Client: Which surface of the target does this nanobody cover?

Consultant: It lies across a mostly helical face of a bacterial PIN domain-containing protein, where nonpolar side chains mix with polar and charged ones. All structures and binding effects discussed here are computed, and none is an experimental measurement.

Client: Here is the target sequence: MIGLDTNVLVRFLTQDDPLQSAQANAFIERQLSPAEPGIIGHIVLCEVGWVLSRAYGYSREQVADALGALLTCRDFQVESPDLGILALQDYRHGTADFSDYLLGRAHQRLGARYTVTFDRKAAEVSQFALLA

And the starting nanobody: EVQLVESGGGLVQAGGSLRLSCAASGFTGRIEIMDWYRQAPGKQRVVVASILSNGVTAYSNSVKGRFTISRDNAKNTVYLQMNSLKPEDTAVYYCAAKESTNPLRFKSYWGQGTQVTVSS

Modelled complex:
């Protein structure tokens, strides 16, 4: 199995660089399969979400669709994909960053009753509590 | 026309069980994600369980171990088996689906909801 870095996935998703996007396409199409998938860790998943939003001006729906494509593609294996899907659904219906929702779900998996935060947007879901 | 129709809700005593069904019809693309959400009175709608086309399932912590999501691809139907029900599970339960219409795009659809009431 081969790991995928954020910049490779961004080139693949945005098609914004004729050379590097073509190289990413060719690699994913030829080297990856359901039998030998590309690995996407939670760190990379969060970075993709942030880069698409901040650097490429994607709306929340566009970011959510891109992350959903990564989670549902058979050629990719996402770290703990159940946490990724829950966080994605939190993101679609919330106002905080995708990484906040993934952090909250990941902490619950580790046994946390809640995560304390100063972020009022994140604290709208029950996995967080606002720290005054 | 795309339709999601929920059924199986009702009144049940605490500790009991219910099975919700959501029949999907009218889709022309691939249904990649199907979810159950719930909305308790005065609360926000929250995800309860999800199932992906590749078989991955996910559950919120409040229902993990008690609820089971499953999918019958031949009938385009998703189920939520709810065991060991608690009064806190009282809510309107909504089925949702994400249809892939082209690369990197999803259409979202919602059912009308079905009421689940758990008495103490």
């Amino acid at each position: 199995m081969i790991g995928l870095d954020t910049n490779v996935l961004v080139r693949f998703l945005t098609q914004d660089d004729p050379l590097q996007s073509a190289q990413a396409n060719a690699f994913i199409e030829r080297q990856l399969s359901p039998a030998e998938p590309g690995i996407i860790g939670h760190i990379v998943l969060c970075e993709v979400g942030w880069v698409l939003s901040r650097a490429y001006g994607y709306s929340r729906e566009q970011v959510a669709d891109a992350l959903g494509a990564l989670l549902t593609c058979r050629d990719f294996q996402v770290e703990s994909p159940d946490l990724g899907i829950l966080a994605l659904q939190d993101y679609r219906h919330g106002t905080a960053d995708f990484s906040d929702y993934l952090l909250g779900r990941a902490h619950q998996r580790l046994g946390a009753r809640y995560t304390v935060t100063f972020d009022r947007k994140a604290a709208e879901v029950s996995q967080f509590a606002l720290l005054a | 026309e795309v339709q999601l129709v929920e059924s199986g809700g009702g009144l049940v005593q605490a500790g009991g069980s219910l099975r919700l069904s959501c029949a999907a019809s009218g889709f022309t693309g691939r249904i990649e994600i199907m979810d159950w959400y719930r909305q308790a009175p005065g609360k926000q709608r929250v995800v309860v369980a999800s199932i992906l086309s590749n078989g991955v399932t996910a559950y919120s912590n409040s229902v993990k171990g008690r609820f089971t999501i499953s999918r019958d691809n031949a009938k385009n139907t998703v189920y939520l088996q709810m065991n060991s029900l608690k009064p806190e599970d009282t809510a309107v339960y909504y089925c949702a689906a994400k249809e892939s219409t082209n690369p990197l795009r999803f259409k979202s659809y919602w059912g009308q909801g079905t009421q689940v009431t758990v008495s103490s």

Numbering runs sequentially along each chain, with no antibody scheme. The first trial is R30W in the binder's CDR1, where the arginine sits near a like charge, the target's R74. How does it fare?

Consultant: It is predicted to be very harmful, and the variant has no reliable placement on the target. Removing a repulsion might be expected to help, so the contacts don't explain this result. The starting sequence remains the working design.

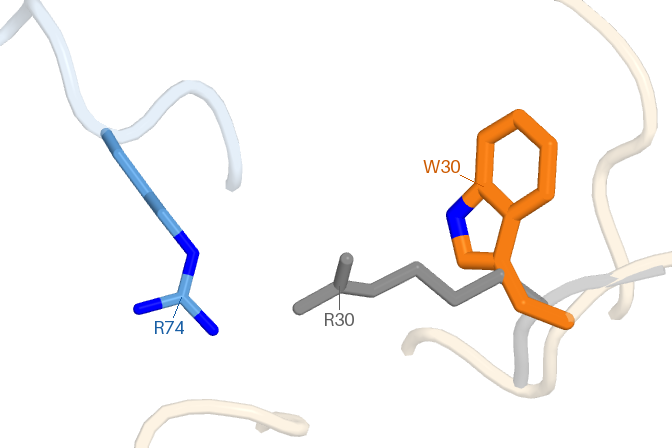
R30W is overlaid on the earlier pose near target R74, with the old side chain gray, the new one orange and the target residue blue. These views use one predicted model apiece and draw its polar contacts as dashes; only those that persist from model to model count as bonds in the text.

Client: What about D35G? That CDR1 aspartate hydrogen-bonds to the target's Q89.

Consultant: The prediction is strongly harmful, with no dependable binding geometry. Glycine has no side chain to reach Q89, and it may also loosen the binder's backbone.

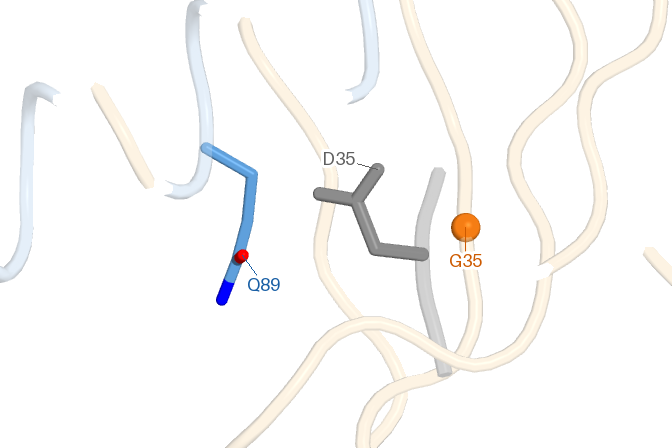
The replacement D35G is shown with target Q89.

Client: In CDR3, F106 rests against target D65, G68 and A69, and its backbone hydrogen-bonds to D65. What does F106Y do?

Consultant: It is predicted to be severely harmful, leaving the complex uncertain. Tyrosine adds only a hydroxyl, but a ring lying this close to a helix may have neither room nor a partner for one.

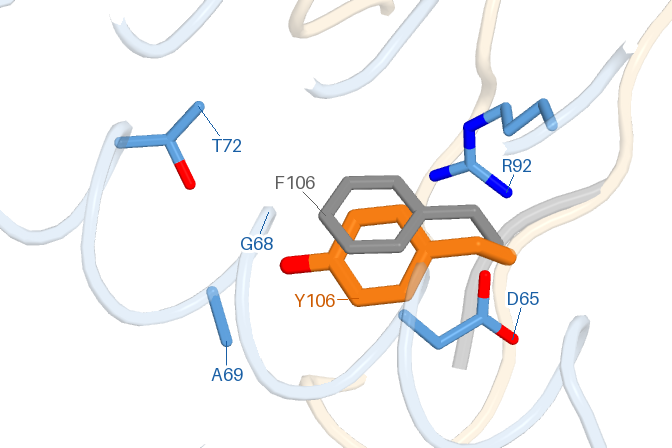
F106Y is laid onto the earlier pose among target D65, G68, A69, T72 and R92.

Client: And F106L, against the same stretch of helix?

Consultant: Leucine is also predicted to be very harmful, and no trustworthy pose emerges. The target's small glycine and alanine probably offer a flat patch that a phenyl ring covers better than a shorter, branched side chain.

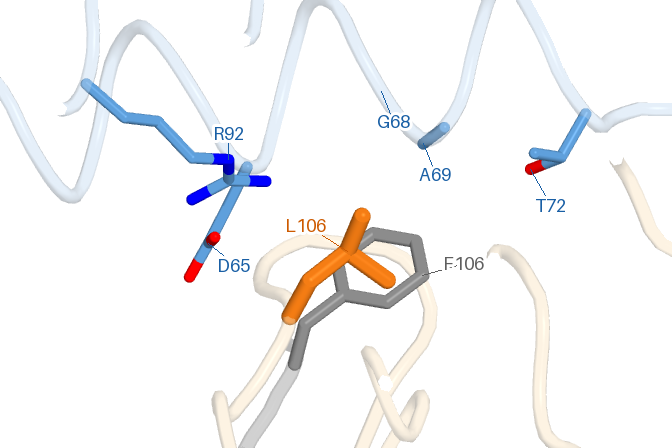
F106L is superimposed on the earlier pose beside target D65, G68, A69, T72 and R92.

Client: V56 in CDR2 touches the target's P81. How does V56Y compare with the working design?

Consultant: It comes out as highly harmful in the prediction. Its contacts are too uncertain to describe, though a plausible reading is that tyrosine is too bulky for the space valine occupies.

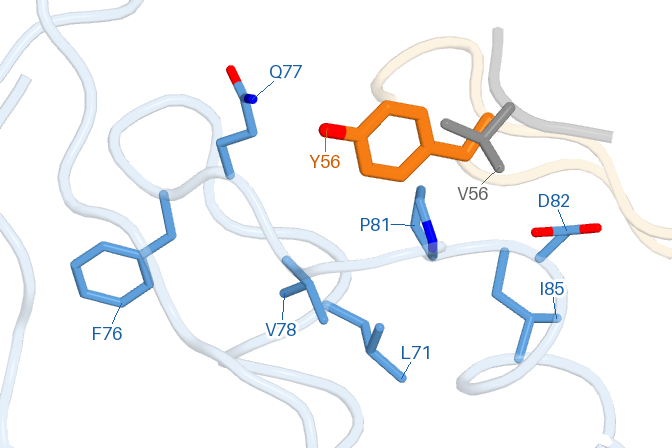
V56Y appears with nearby target residues, including L71, P81, D82 and I85.

Client: Back in CDR1, I33 leans on target T72. What happens with I33L?

Consultant: A large harmful effect is predicted, with no settled position for the binder. The two side chains have the same size and similar hydrophobicity, so shape is the likely issue. Moving the branch point may spoil the packing or the local backbone conformation.

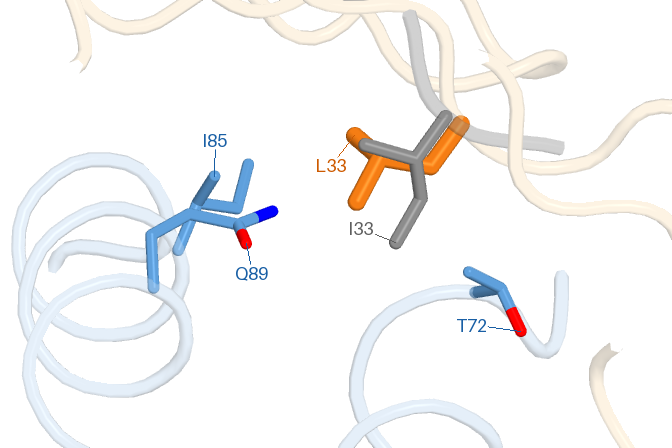
I33L is shown alongside target T72, I85 and Q89.

Client: L52 in CDR2 sits against target T72 and I85. What is expected of L52N?

Consultant: It is predicted to be very harmful, and the binder cannot be placed with confidence. Asparagine probably puts a polar amide where the target offers nonpolar contact. The working design is still the starting sequence.

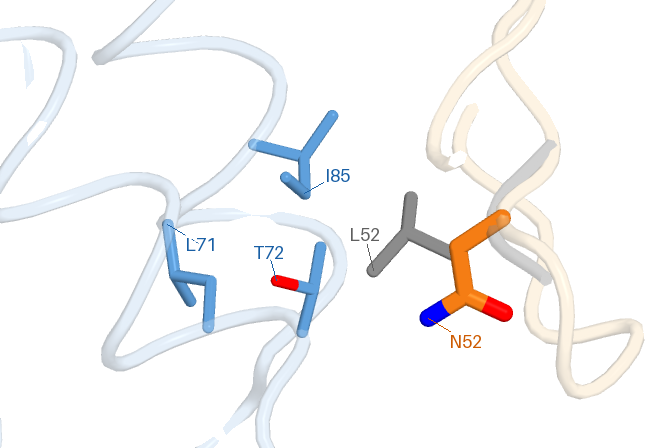
L52N is overlaid on the earlier pose with target L71, T72 and I85.

Client: P103 in CDR3 makes no consistent contact with the target. What about P103R?

Consultant: This replacement is predicted to be helpful, and it enters the working design. The arginine lies against target F12. Elsewhere, binder I33 and S50 pick up contact with target I85, while binder N61 leaves target Q108. The long side chain may reach a surface that proline cannot, although freeing the loop from proline's constraint could also contribute.

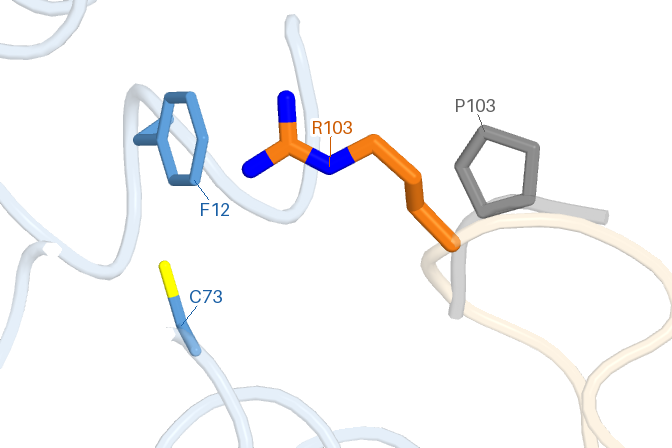
P103R is shown with target F12 and C73.

Client: With R103 in place, binder F106 still contacts target D65, G68 and A69. How does F106Y fare in this setting?

Consultant: Once more it is predicted to be very harmful, with no reliable pose. The repeat suggests a local problem with the hydroxyl, which the change nearby in CDR3 does not relieve.

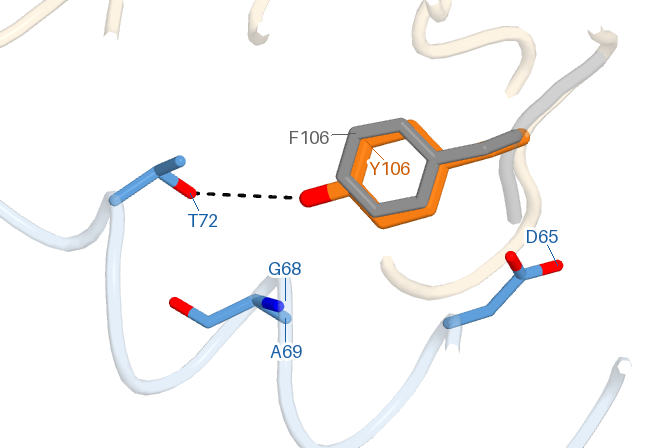
F106Y appears beside target D65, G68, A69 and T72.

Client: Binder I33 now touches target T72 and I85. What does I33W do?

Consultant: Tryptophan is predicted to be helpful, so the working design becomes P103R+I33W. The indole meets target L71, I85, L88 and Q89, and probably covers this largely hydrophobic patch more fully than isoleucine can.

Its surroundings adjust too. Binder N54 gains contact with target T72, and binder V56 and A58 with target I85. Meanwhile the binder's E32, S50 and W110 lose touch with the target's T72, I85 and H93, respectively.

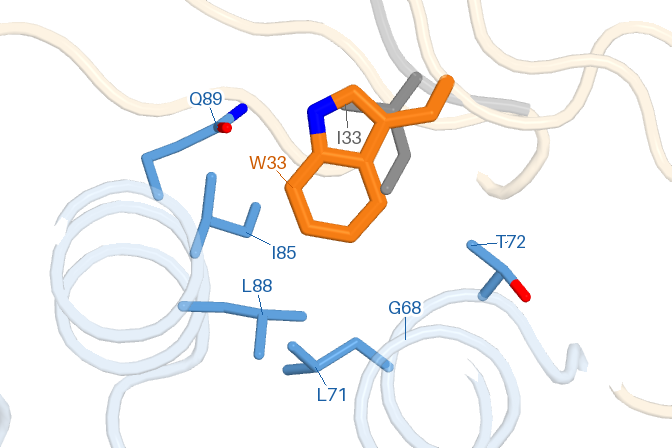
I33W is shown among target G68, L71, T72, I85, L88 and Q89.

Client: Then W33L puts leucine where that ring meets target L71, I85, L88 and Q89. What follows?

Consultant: The predicted effect is strongly harmful, and the binding arrangement becomes uncertain. Leucine presumably cannot span the same patch. It compares badly with both isoleucine and tryptophan, so hydrophobicity alone seems insufficient here. W33 stays.

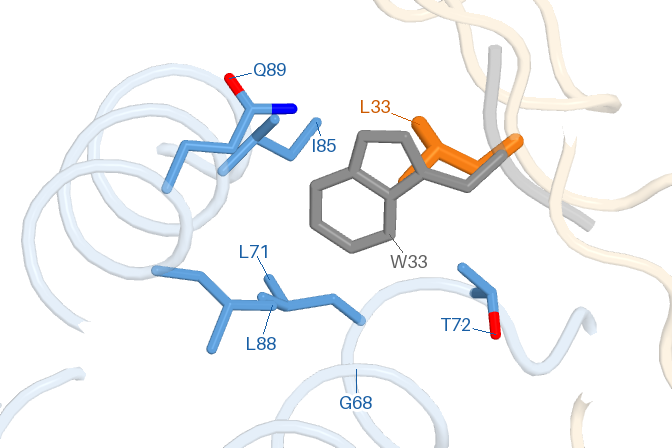
W33L is drawn with target G68, L71, T72, I85, L88 and Q89.

Client: N54 in CDR2 hydrogen-bonds to the backbone of target L71 and touches T72. How about N54T?

Consultant: It is predicted to be harmless, leaving things about level, and the working design keeps asparagine. Threonine retains the T72 contact without the hydrogen bond, and binder E32 returns to target T72. Either that bond contributes little or the adjusted packing makes up for it.

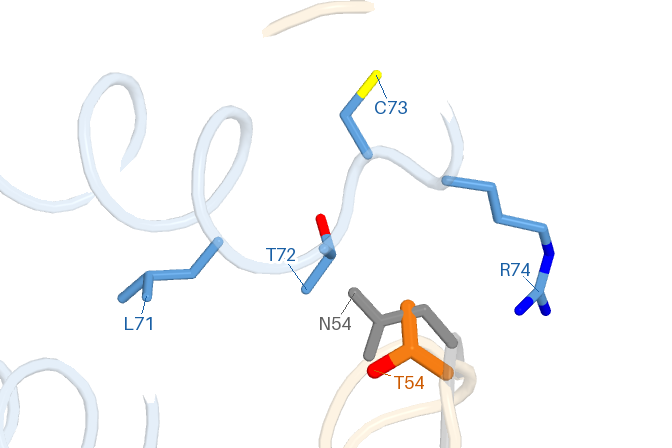
N54T is shown beside target L71, T72, C73 and R74.

Client: D35E lengthens the binder's acidic side chain that bonds to target Q89. What is the outcome?

Consultant: It is predicted to be harmful, and D35 is retained. Glutamate still hydrogen-bonds to Q89, but binder W33 loses its contact with that residue and gains one with target T72. The extra methylene may disturb the fit around the tryptophan. Together with the glycine result, this suggests that the position needs a hydrogen-bonding group with just aspartate's reach.

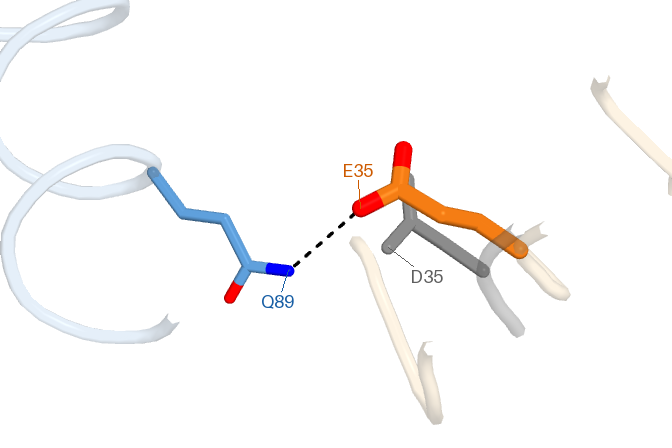
D35E is shown with target Q89.

Client: Binder L52 now lies against target L71, T72 and I85. What happens with L52Y?

Consultant: That is predicted to be very harmful, so leucine stays. The tyrosine touches target T72, I85 and L88 and hydrogen-bonds to R92, but the whole binder shifts. Its W33 leaves target L71, I85 and L88 for D65 and G68, while its D35 forms a salt bridge with target R92. The new polar contacts apparently do not repay pulling the tryptophan off its hydrophobic patch. Given the asparagine result, position 52 seems to need a nonpolar side chain of moderate size.

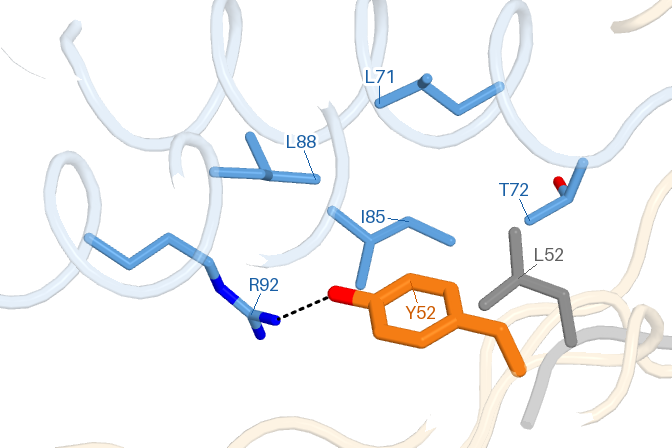
L52Y appears among target L71, T72, I85, L88 and R92.

Client: L104 in CDR3 touches target L13. How does L104F compare?

Consultant: It is predicted to be helpful and joins the working design. Phenylalanine keeps the L13 contact and also reaches target F12 and A69, while binder R103 stops packing against F12. The larger ring probably bridges the nonpolar surfaces of neighboring helices better than leucine does.

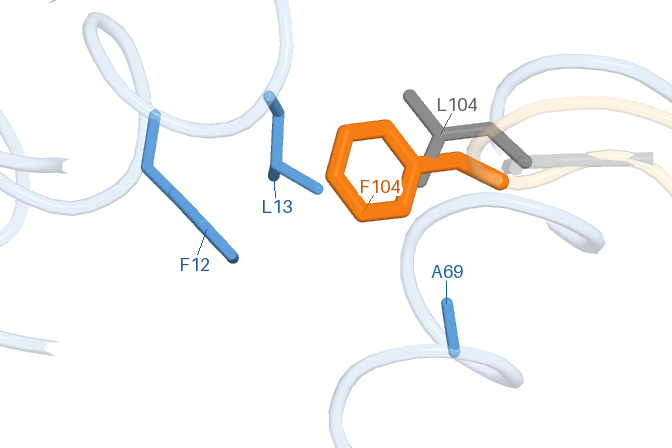
L104F is shown with target F12, L13 and A69.

Client: Which design ranks highest overall?

Consultant: It is I33W+P103R+L104F, which is predicted to be far better than the start and has a confidently modelled interface. Its sequence is: EVQLVESGGGLVQAGGSLRLSCAASGFTGRIEWMDWYRQAPGKQRVVVASILSNGVTAYSNSVKGRFTISRDNAKNTVYLQMNSLKPEDTAVYYCAAKESTNRFRFKSYWGQGTQVTVSS

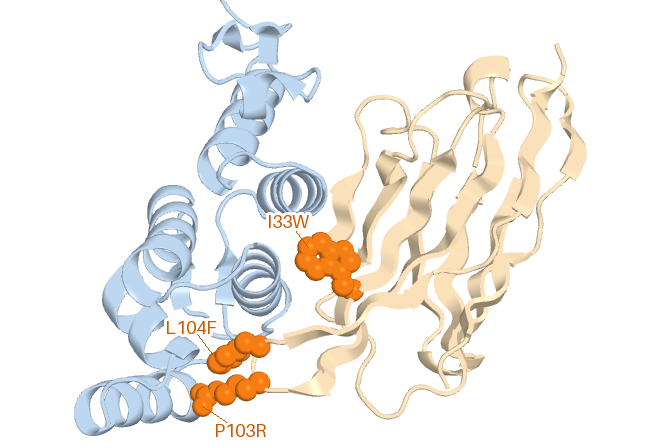
The whole complex is shown with the target pale blue, the binder pale orange and the side chains of I33W+P103R+L104F as orange spheres.

Client: So what does this target want from a binder?

Consultant: The predictions favor well-fitted nonpolar contact in two areas. Around target L71, I85 and L88, they favor a broad tryptophan at binder position 33, with leucine at 52 and a compact valine at 56 alongside it. In CDR3, they favor phenylalanine at 104 against target F12, L13 and A69, and another at 106 over target G68 and A69.

Polar contacts border these patches in the modelled complex. Binder D35 and Y37 hydrogen-bond to target Q89. Binder R103 bonds to the backbone of target F12 and touches Q15, and binder R105 forms a salt bridge with target D65, though no trial tests Y37 or R105. Binder position 54 accepts either asparagine or threonine.

On the binder, the predictions argue against leucine at 33, tyrosine or leucine at 106, tyrosine's bulk at 52 or 56, a polar amide at 52, and removing or lengthening the side chain at 35. They also disfavor tryptophan at 30, for reasons that remain unclear. Larger rings are favored where they appear to reach more nonpolar surface without dislodging the rest of the interface.